# Nanobody variants against an Actinomadura GntR family regulator

The target is a GntR family transcriptional regulator from Actinomadura.

Target sequence: MLITIDETLNIPLADQIAAAVRGAVIRGDFAPGDRLPPAREVATALGVNLHTVLRGYQQLREEGLVDMRRGRATTIAASADAAGLAITEHIRSLVDLARRSGLDEHDLHTAISRAFGTT

Starting nanobody, numbered sequentially along the chain: QVQLQESGGGLVQAGGSLRLSCAASGRTDSIYFMGWFRQAPGKEREFVAAINWDSGRAKYVDSVKGRFTISRDNSKNTVYLEMNSLKPEDTAVYYCGAQGLALFPVTEPGSYDYWGQGTQVTVSS

Folding the sequences together gives this model.
């Protein structure tokens, strides 16, 4: 997934920054213990307000994906799980599609059971 | 700015080995990832391997896994690509790249801010 900040999207910039970091973890570009760029450097490179980047990083901390400490580099949390994160993102997308298509939770359980049984 | 200089290319028989080096100079404290890419005649520059400068963790394209190893020596600001079990299809100009902002995919050439001039690797059958 290419990372682009797009102000024309109906998604807050901080959420886009958080999604970019999640994408980097899912792709395997970052792993537990790896340092993220300082928020100021990201803000400068993307042309966005520093507080916006910090809010994105704070959201990741609240999700348990990064460790943030005052005066320290932000790192990917030891508990981060790229496979679990990727599965969660795929499930969110699947549920969104199901809702738009008139499918309910039972329909999804049936489809998932078939997938485990037929492929 | 960061300047990159590749070395170690050459002619080798199939099944042989080569070790490429990429020395970085300048503002190397701003590098997050270093990568190797290659470009065969008439083709796009394609991803081979990347290394997280800080952690040393590596990523490879599937076609080179088990044959190529990327490594770095921070004391020398140098990245290496050890290429074993070389095949004629590995023939290409190999480029070293450096990425200053690590939020972009390491497999995309457009994510890299600095490039070397390239070193030719030719694998004869």
């Amino acid at each position: 997934m290419l990372i682009t900040i797009d102000e024309t999207l109906n998604i807050p910039l901080a959420d886009q920054i958080a999604a970019a970091v999640r994408g980097a973890v899912i792709r395997g570009d970052f792993a537990p213990g790896d340092r993220l760029p300082p928020a100021r450097e990201v803000a400068t490179a993307l042309g966005v307000n520093l507080h916006t980047v910090l809010r994105g990083y704070q959201q990741l901390r609240e999700e348990g994906l990064v460790d943030m400490r005052r005066g320290r580099a932000t790192t990917i949390a030891a508990s981060a799980d790229a496979a679990g994160l990727a599965i969660t993102e795929h499930i969110r997308s699947l549920v969104d599609l199901a809702r738009r298509s008139g499918l309910d939770e039972h329909d999804l359980h049936t489809a998932i059971s078939r997938a485990f049984g037929t492929t | 700015q960061v300047q990159l200089q590749e070395s170690g290319g050459g002619l080798v028989q199939a099944g042989g080995s080569l070790r490429l080096s990429c020395a970085a100079s300048g503002r190397t404290d701003s590098i997050y990832f270093m990568g190797w890419f290659r470009q065969a005649p008439g083709k796009e520059r394609e991803f081979v391997a990347a290394i997280n400068w800080d952690s040393g963790r590596a990523k490879y394209v599937d076609s080179v896994k088990g044959r190529f190893t990327i490594s770095r020596d921070n004391s020398k600001n140098t990245v290496y690509l050890e290429m074993n079990s070389l095949k004629p299809e590995d023939t290409a100009v190999y480029y070293c790249g450096a990425q200053g902002l690590a939020l972009f995919p390491v497999t995309e050439p457009g994510s890299y801010d600095y490039w070397g001039q390239g070193t030719q690797v030719t694998v004869s059958s």

All structures and binding outcomes here come from computation, and none has been measured.

## Variant 1

Only variants that improve predicted binding are worth keeping. Does Y32W, in the binder's CDR1, qualify?

Result: It qualifies; predicted binding rises sharply. Y32 touches target P37 and hydrogen-bonds to E41. Tryptophan keeps both interactions and spreads across the target's R35, L36, P38 and E41, probably because its larger ring covers more of this loop while still offering a hydrogen-bond donor. Y32W becomes the incumbent.

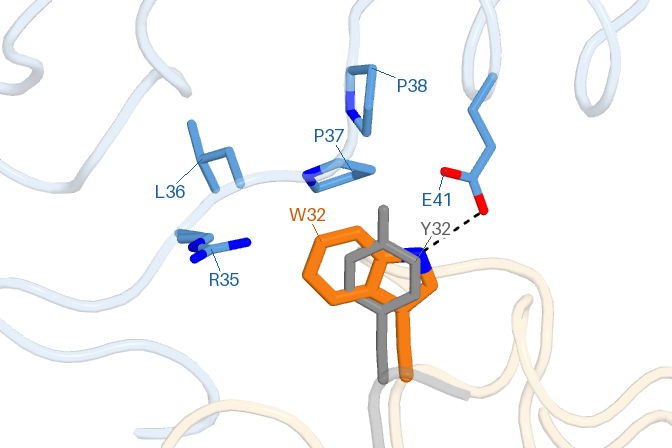
Y32W beside target R35 to P38 and E41, with the old side chain gray, the new one orange and target residues blue. Throughout, dashed lines are the polar contacts of just the one model drawn; the discussion ignores those that don't recur across predictions.

## Variant 2

True or false: F33R, in CDR1, is predicted to cost the binder some binding.

Result: True, and the loss is large. F33 rests against target D29 and F30. With arginine, the model finds no reliable pose, so contacts cannot explain the drop. The incumbent stays.

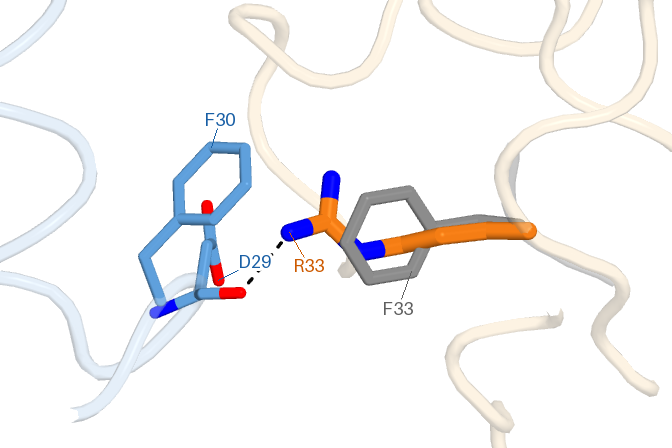
F33R with target D29 and F30.

## Variant 3

Does F104H, in CDR3, improve predicted affinity?

Result: No, it holds about steady. F104 touches target M1 and I3; histidine touches L2 and I3 and hydrogen-bonds to the I3 backbone. The polar bond may offset lost hydrophobic contact. The incumbent stays.

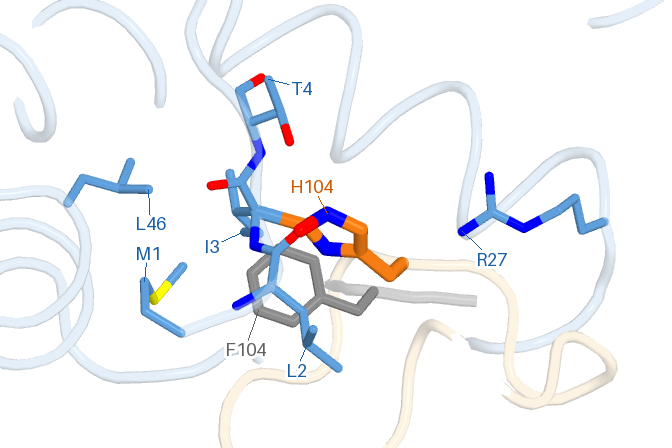
F104H with target M1 to T4, R27 and L46.

## Variant 4

How does D54W (CDR2) with P105V (CDR3) compare with the incumbent in predicted affinity?

Result: It falls far short and is dropped. D54 forms a salt bridge with target R35, and P105 lies against target R27. The variant cannot be placed with confidence. Losing the charge or proline's rigidity could be responsible.

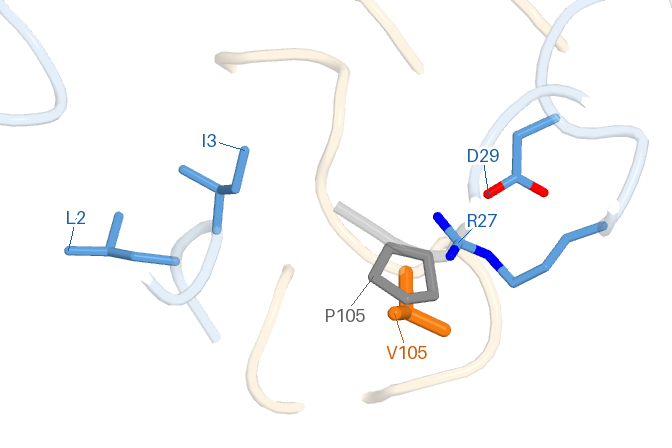
P105V with target L2, I3, R27 and D29.

## Variant 5

Does F33V qualify as an improvement in predicted binding?

Result: It does not; predicted binding goes down. Valine loses F33's steady contact with target D29 and F30, and is probably too short to reach them. Binder A102 also leaves target P37, although L103 gains target V42. The incumbent stays.

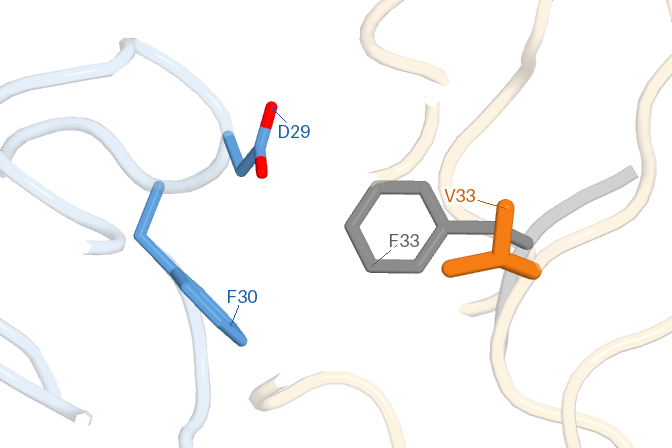
F33V with target D29 and F30.

## Variant 6

True or false: L101W with F104D, both in CDR3, lowers predicted binding.

Result: False; predicted binding increases. L101 touches only target A45, whereas tryptophan also reaches M1, V42 and L46, a hydrophobic patch suited to a broad ring. D104 keeps F104's contacts with target M1 and I3, adds L2, and hydrogen-bonds to the L2 and I3 backbone. Neither substitution can be credited alone, and both join the incumbent.

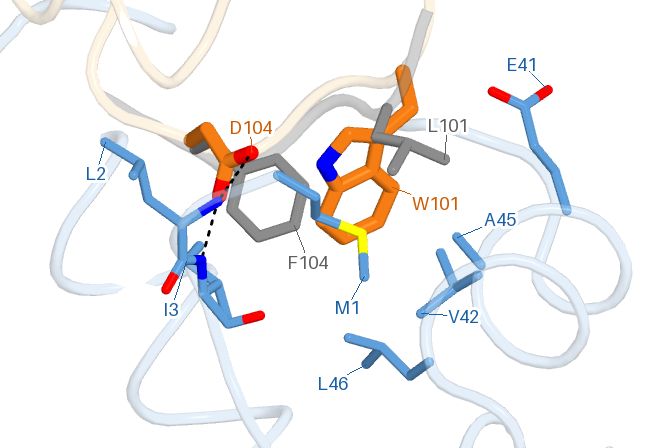
L101W and F104D with target M1 to I3, E41, V42, A45 and L46.

## Variant 7

Is K59R, in CDR2, expected to improve affinity?

Result: No, it is essentially unchanged. Both side chains form a salt bridge with target D29 and a hydrogen bond to the target's R27 backbone, so either positive residue seems to serve. K59 stays.

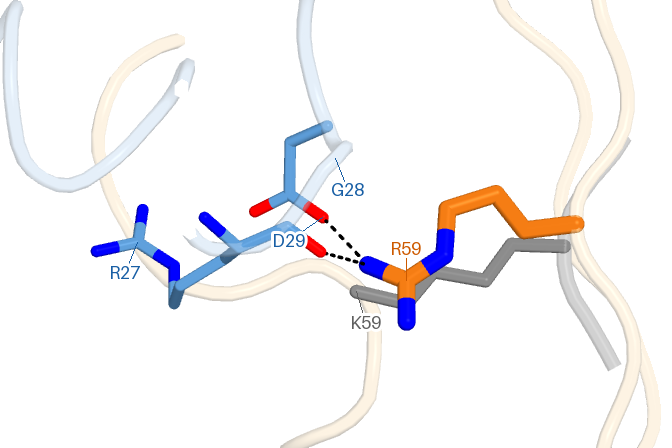
K59R with target R27, G28 and D29.

## Variant 8

Where does W32R with W101V stand against the incumbent in predicted affinity?

Result: It falls short and is dropped. R32 forms a salt bridge with target E41 but gives up tryptophan's coverage of R35 to P38. V101 keeps only A45 of the target's hydrophobic patch. The new charge pair apparently cannot repay the combined loss of surface.

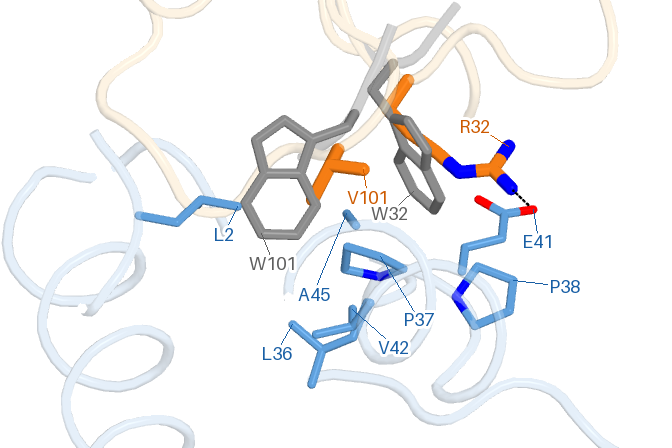
W32R and W101V with target L2, L36 to P38, E41, V42 and A45.

## Variant 9

Does A102D, in CDR3, earn a place by raising predicted binding?

Result: It does not; predicted binding declines. Alanine nestles against target F30 and P37, while aspartate only grazes A45. The binder's W32 and W101 also lose some contact. A charge probably fits poorly on this nonpolar surface, and A102 stays.

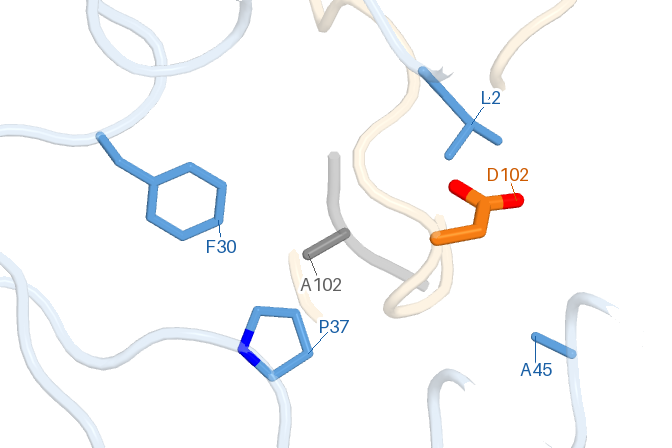
A102D with target L2, F30, P37 and A45.

## Variant 10

True or false: S111L, in CDR3, gives up some predicted binding.

Result: True, some is lost. Serine hardly reaches target L2, whereas leucine settles against it, as does binder P105. These added contacts do not explain the decline. S111 stays.

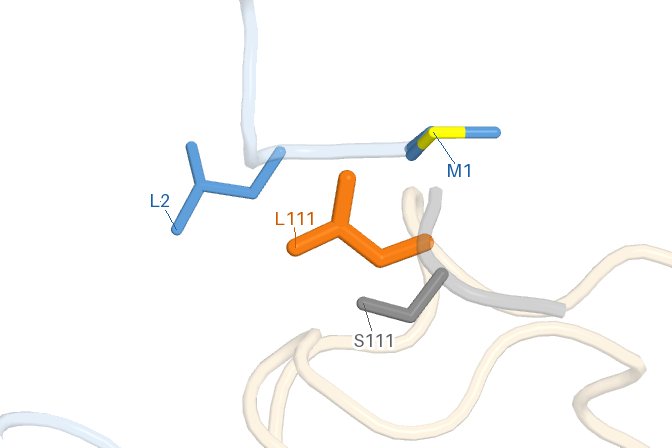
S111L with target M1 and L2.

## Variant 11

Does L103F, in CDR3, strengthen predicted affinity?

Result: No, it stays about level. L103 touches target V21, F30 and P37, and its backbone hydrogen-bonds to R27. Phenylalanine keeps all this and adds target A20 and L36. Leucine may already fill the hydrophobic site well enough, and it is retained.

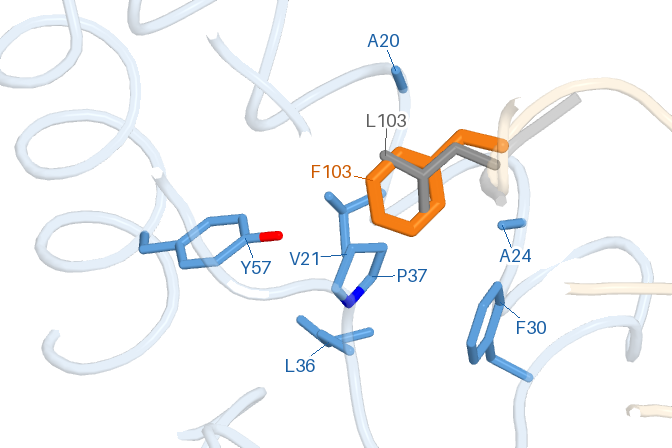
L103F with target A20, V21, A24, F30, L36, P37 and Y57.

## Variant 12

How does predicted affinity for W32L with G110F (CDR3) compare with the incumbent's?

Result: It falls far below, and the pair is dropped. L32 keeps only target P37, losing the E41 hydrogen bond. F110, like glycine, merely brushes the target's N-terminus. Binder W101 shifts from target M1, V42 and L46 toward P37, P38 and E41. Both tryptophan sites are thus disturbed, though the blame cannot be divided between the substitutions.

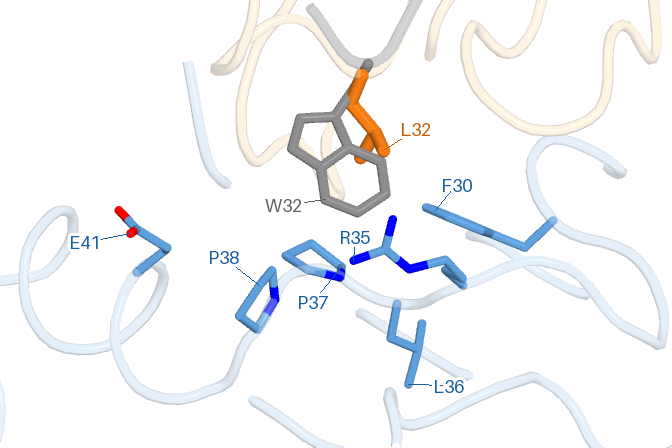
W32L with target F30, R35 to P38 and E41.

## Variant 13

Does D104F with P105H meet the requirement of better predicted binding?

Result: It does not; predicted binding drops steeply. F104 loses aspartate's backbone bonds to target L2 and I3 and only skims R27 and D29. H105 keeps proline's contact with target R27 and adds a hydrogen bond, but binder L103 loses its own bond to R27. Since earlier incumbents carry F104, replacing proline may be what displaces the loop, though this is not isolated. The incumbent stays.

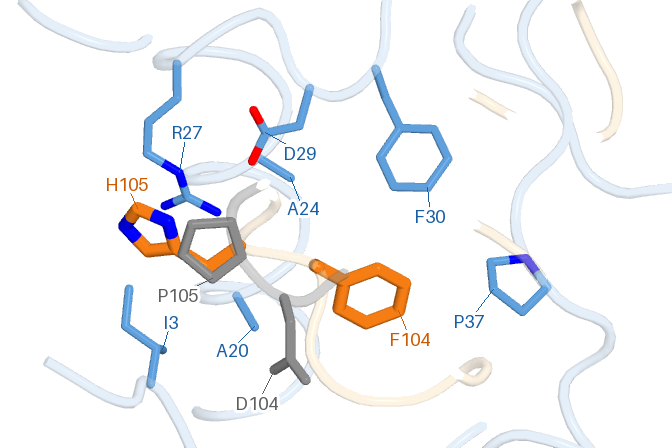
D104F and P105H with target I3, A20, A24, R27, D29, F30 and P37.

## Variant 14

True or false: F33R, made on the present incumbent, reduces predicted binding.

Result: False; predicted binding improves. Arginine trades F33's contact with target F30 for a hydrogen bond to the D29 backbone. Binder W101 gains a bond to the target's I3 backbone, and P105 gains L2 and I3. The same substitution fares far worse in variant 2, so its benefit appears to depend on W101, D104 or both. R33 joins the incumbent.

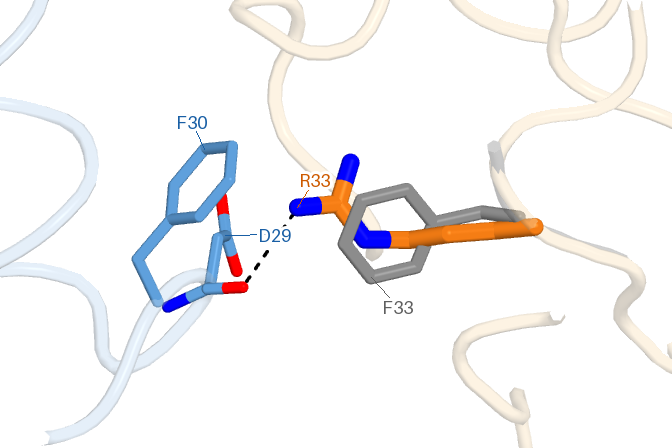
F33R with target D29 and F30.

## Variant 15

Does R33K with L103G improve predicted affinity?

Result: No, it plunges, and the pair is dropped. No trustworthy pose emerges. Lysine may miss arginine's bond to the target's D29 backbone, while glycine removes the side chain that meets target V21 and F30. Either change could matter.

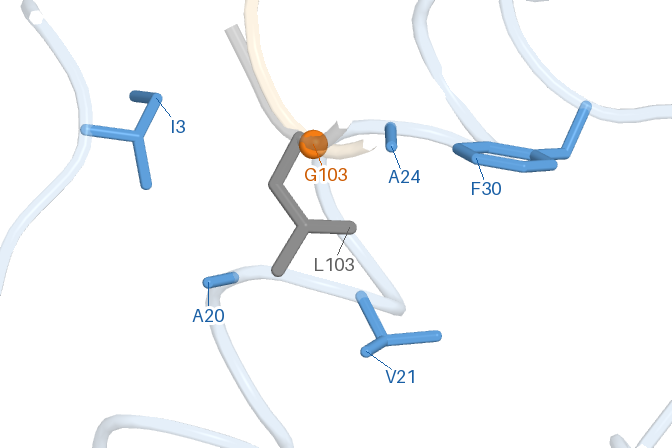
L103G, laid onto the earlier design's pose, with target I3, A20, V21, A24 and F30.

## Variant 16

How does R57M (CDR2) with E108W (CDR3) compare with the incumbent in expected affinity?

Result: It falls short and is dropped. Methionine lies along target D29, F30 and A31 but loses arginine's salt bridge to D34 and hydrogen bond to the P32 backbone. W108 touches target L2, just as glutamate does. Binder W32 and W101 also lose hydrogen bonds. The missing charge pair is a plausible cause, but it is not tested alone.

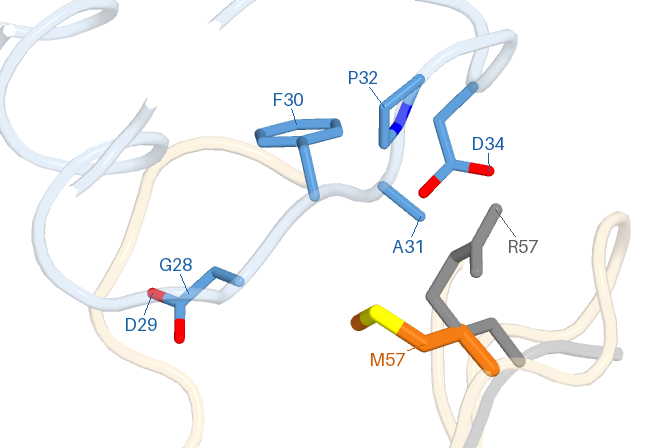
R57M with target G28 to P32 and D34.

## Variant 17

Does P105E qualify by improving predicted binding?

Result: It does not; predicted binding falls sharply. Proline touches target L2, I3 and R27. Glutamate keeps only R27, without forming a salt bridge, and binder W101 loses its bond to the target's I3 backbone. Proline probably supplies both nonpolar contact and loop shape, and it stays.

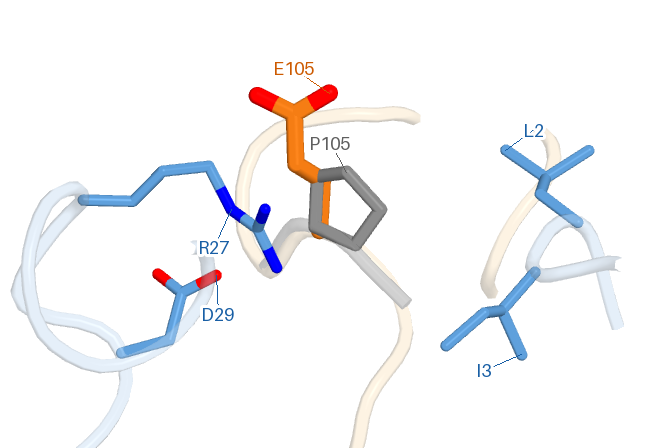
P105E with target L2, I3, R27 and D29.

## The final design and what the target favors

The best design is variant 14, which carries Y32W, F33R, L101W and F104D. It has a confidently modelled interface and is predicted to bind far better than the start.

Final sequence: QVQLQESGGGLVQAGGSLRLSCAASGRTDSIWRMGWFRQAPGKEREFVAAINWDSGRAKYVDSVKGRFTISRDNSKNTVYLEMNSLKPEDTAVYYCGAQGWALDPVTEPGSYDYWGQGTQVTVSS

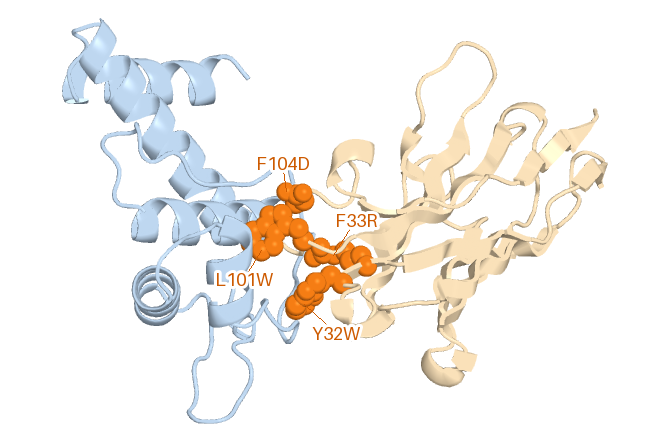
The final complex, with the target pale blue, the binder pale orange and side chains that differ from the start as orange spheres.

The predictions favor broad rings at binder positions 32 and 101: one tryptophan covers the target's R35 to P37 and bonds to E41, and the other covers M1, V42, A45 and L46. Between them, target P37 suits the small, nonpolar A102, while target V21 and F30 accept leucine or phenylalanine at 103. Binder D104 bonds to the target's N-terminal backbone, with P105 beside it. Arginine is favored at 33, but only once W101 and D104 are present.

The best design also keeps complementary charges in CDR2: D54 for target R35, R57 for target D34, and K59 for target D29, where arginine does about as well.

The predictions disfavor aspartate at 102, valine at 33, leucine at 111 and every tested variant that replaces P105. Paired substitutions that shrink the tryptophans, strip the side chain from 103 or remove the charge at 54 or 57 also fare worse. Extra contact alone does not ensure better predicted binding.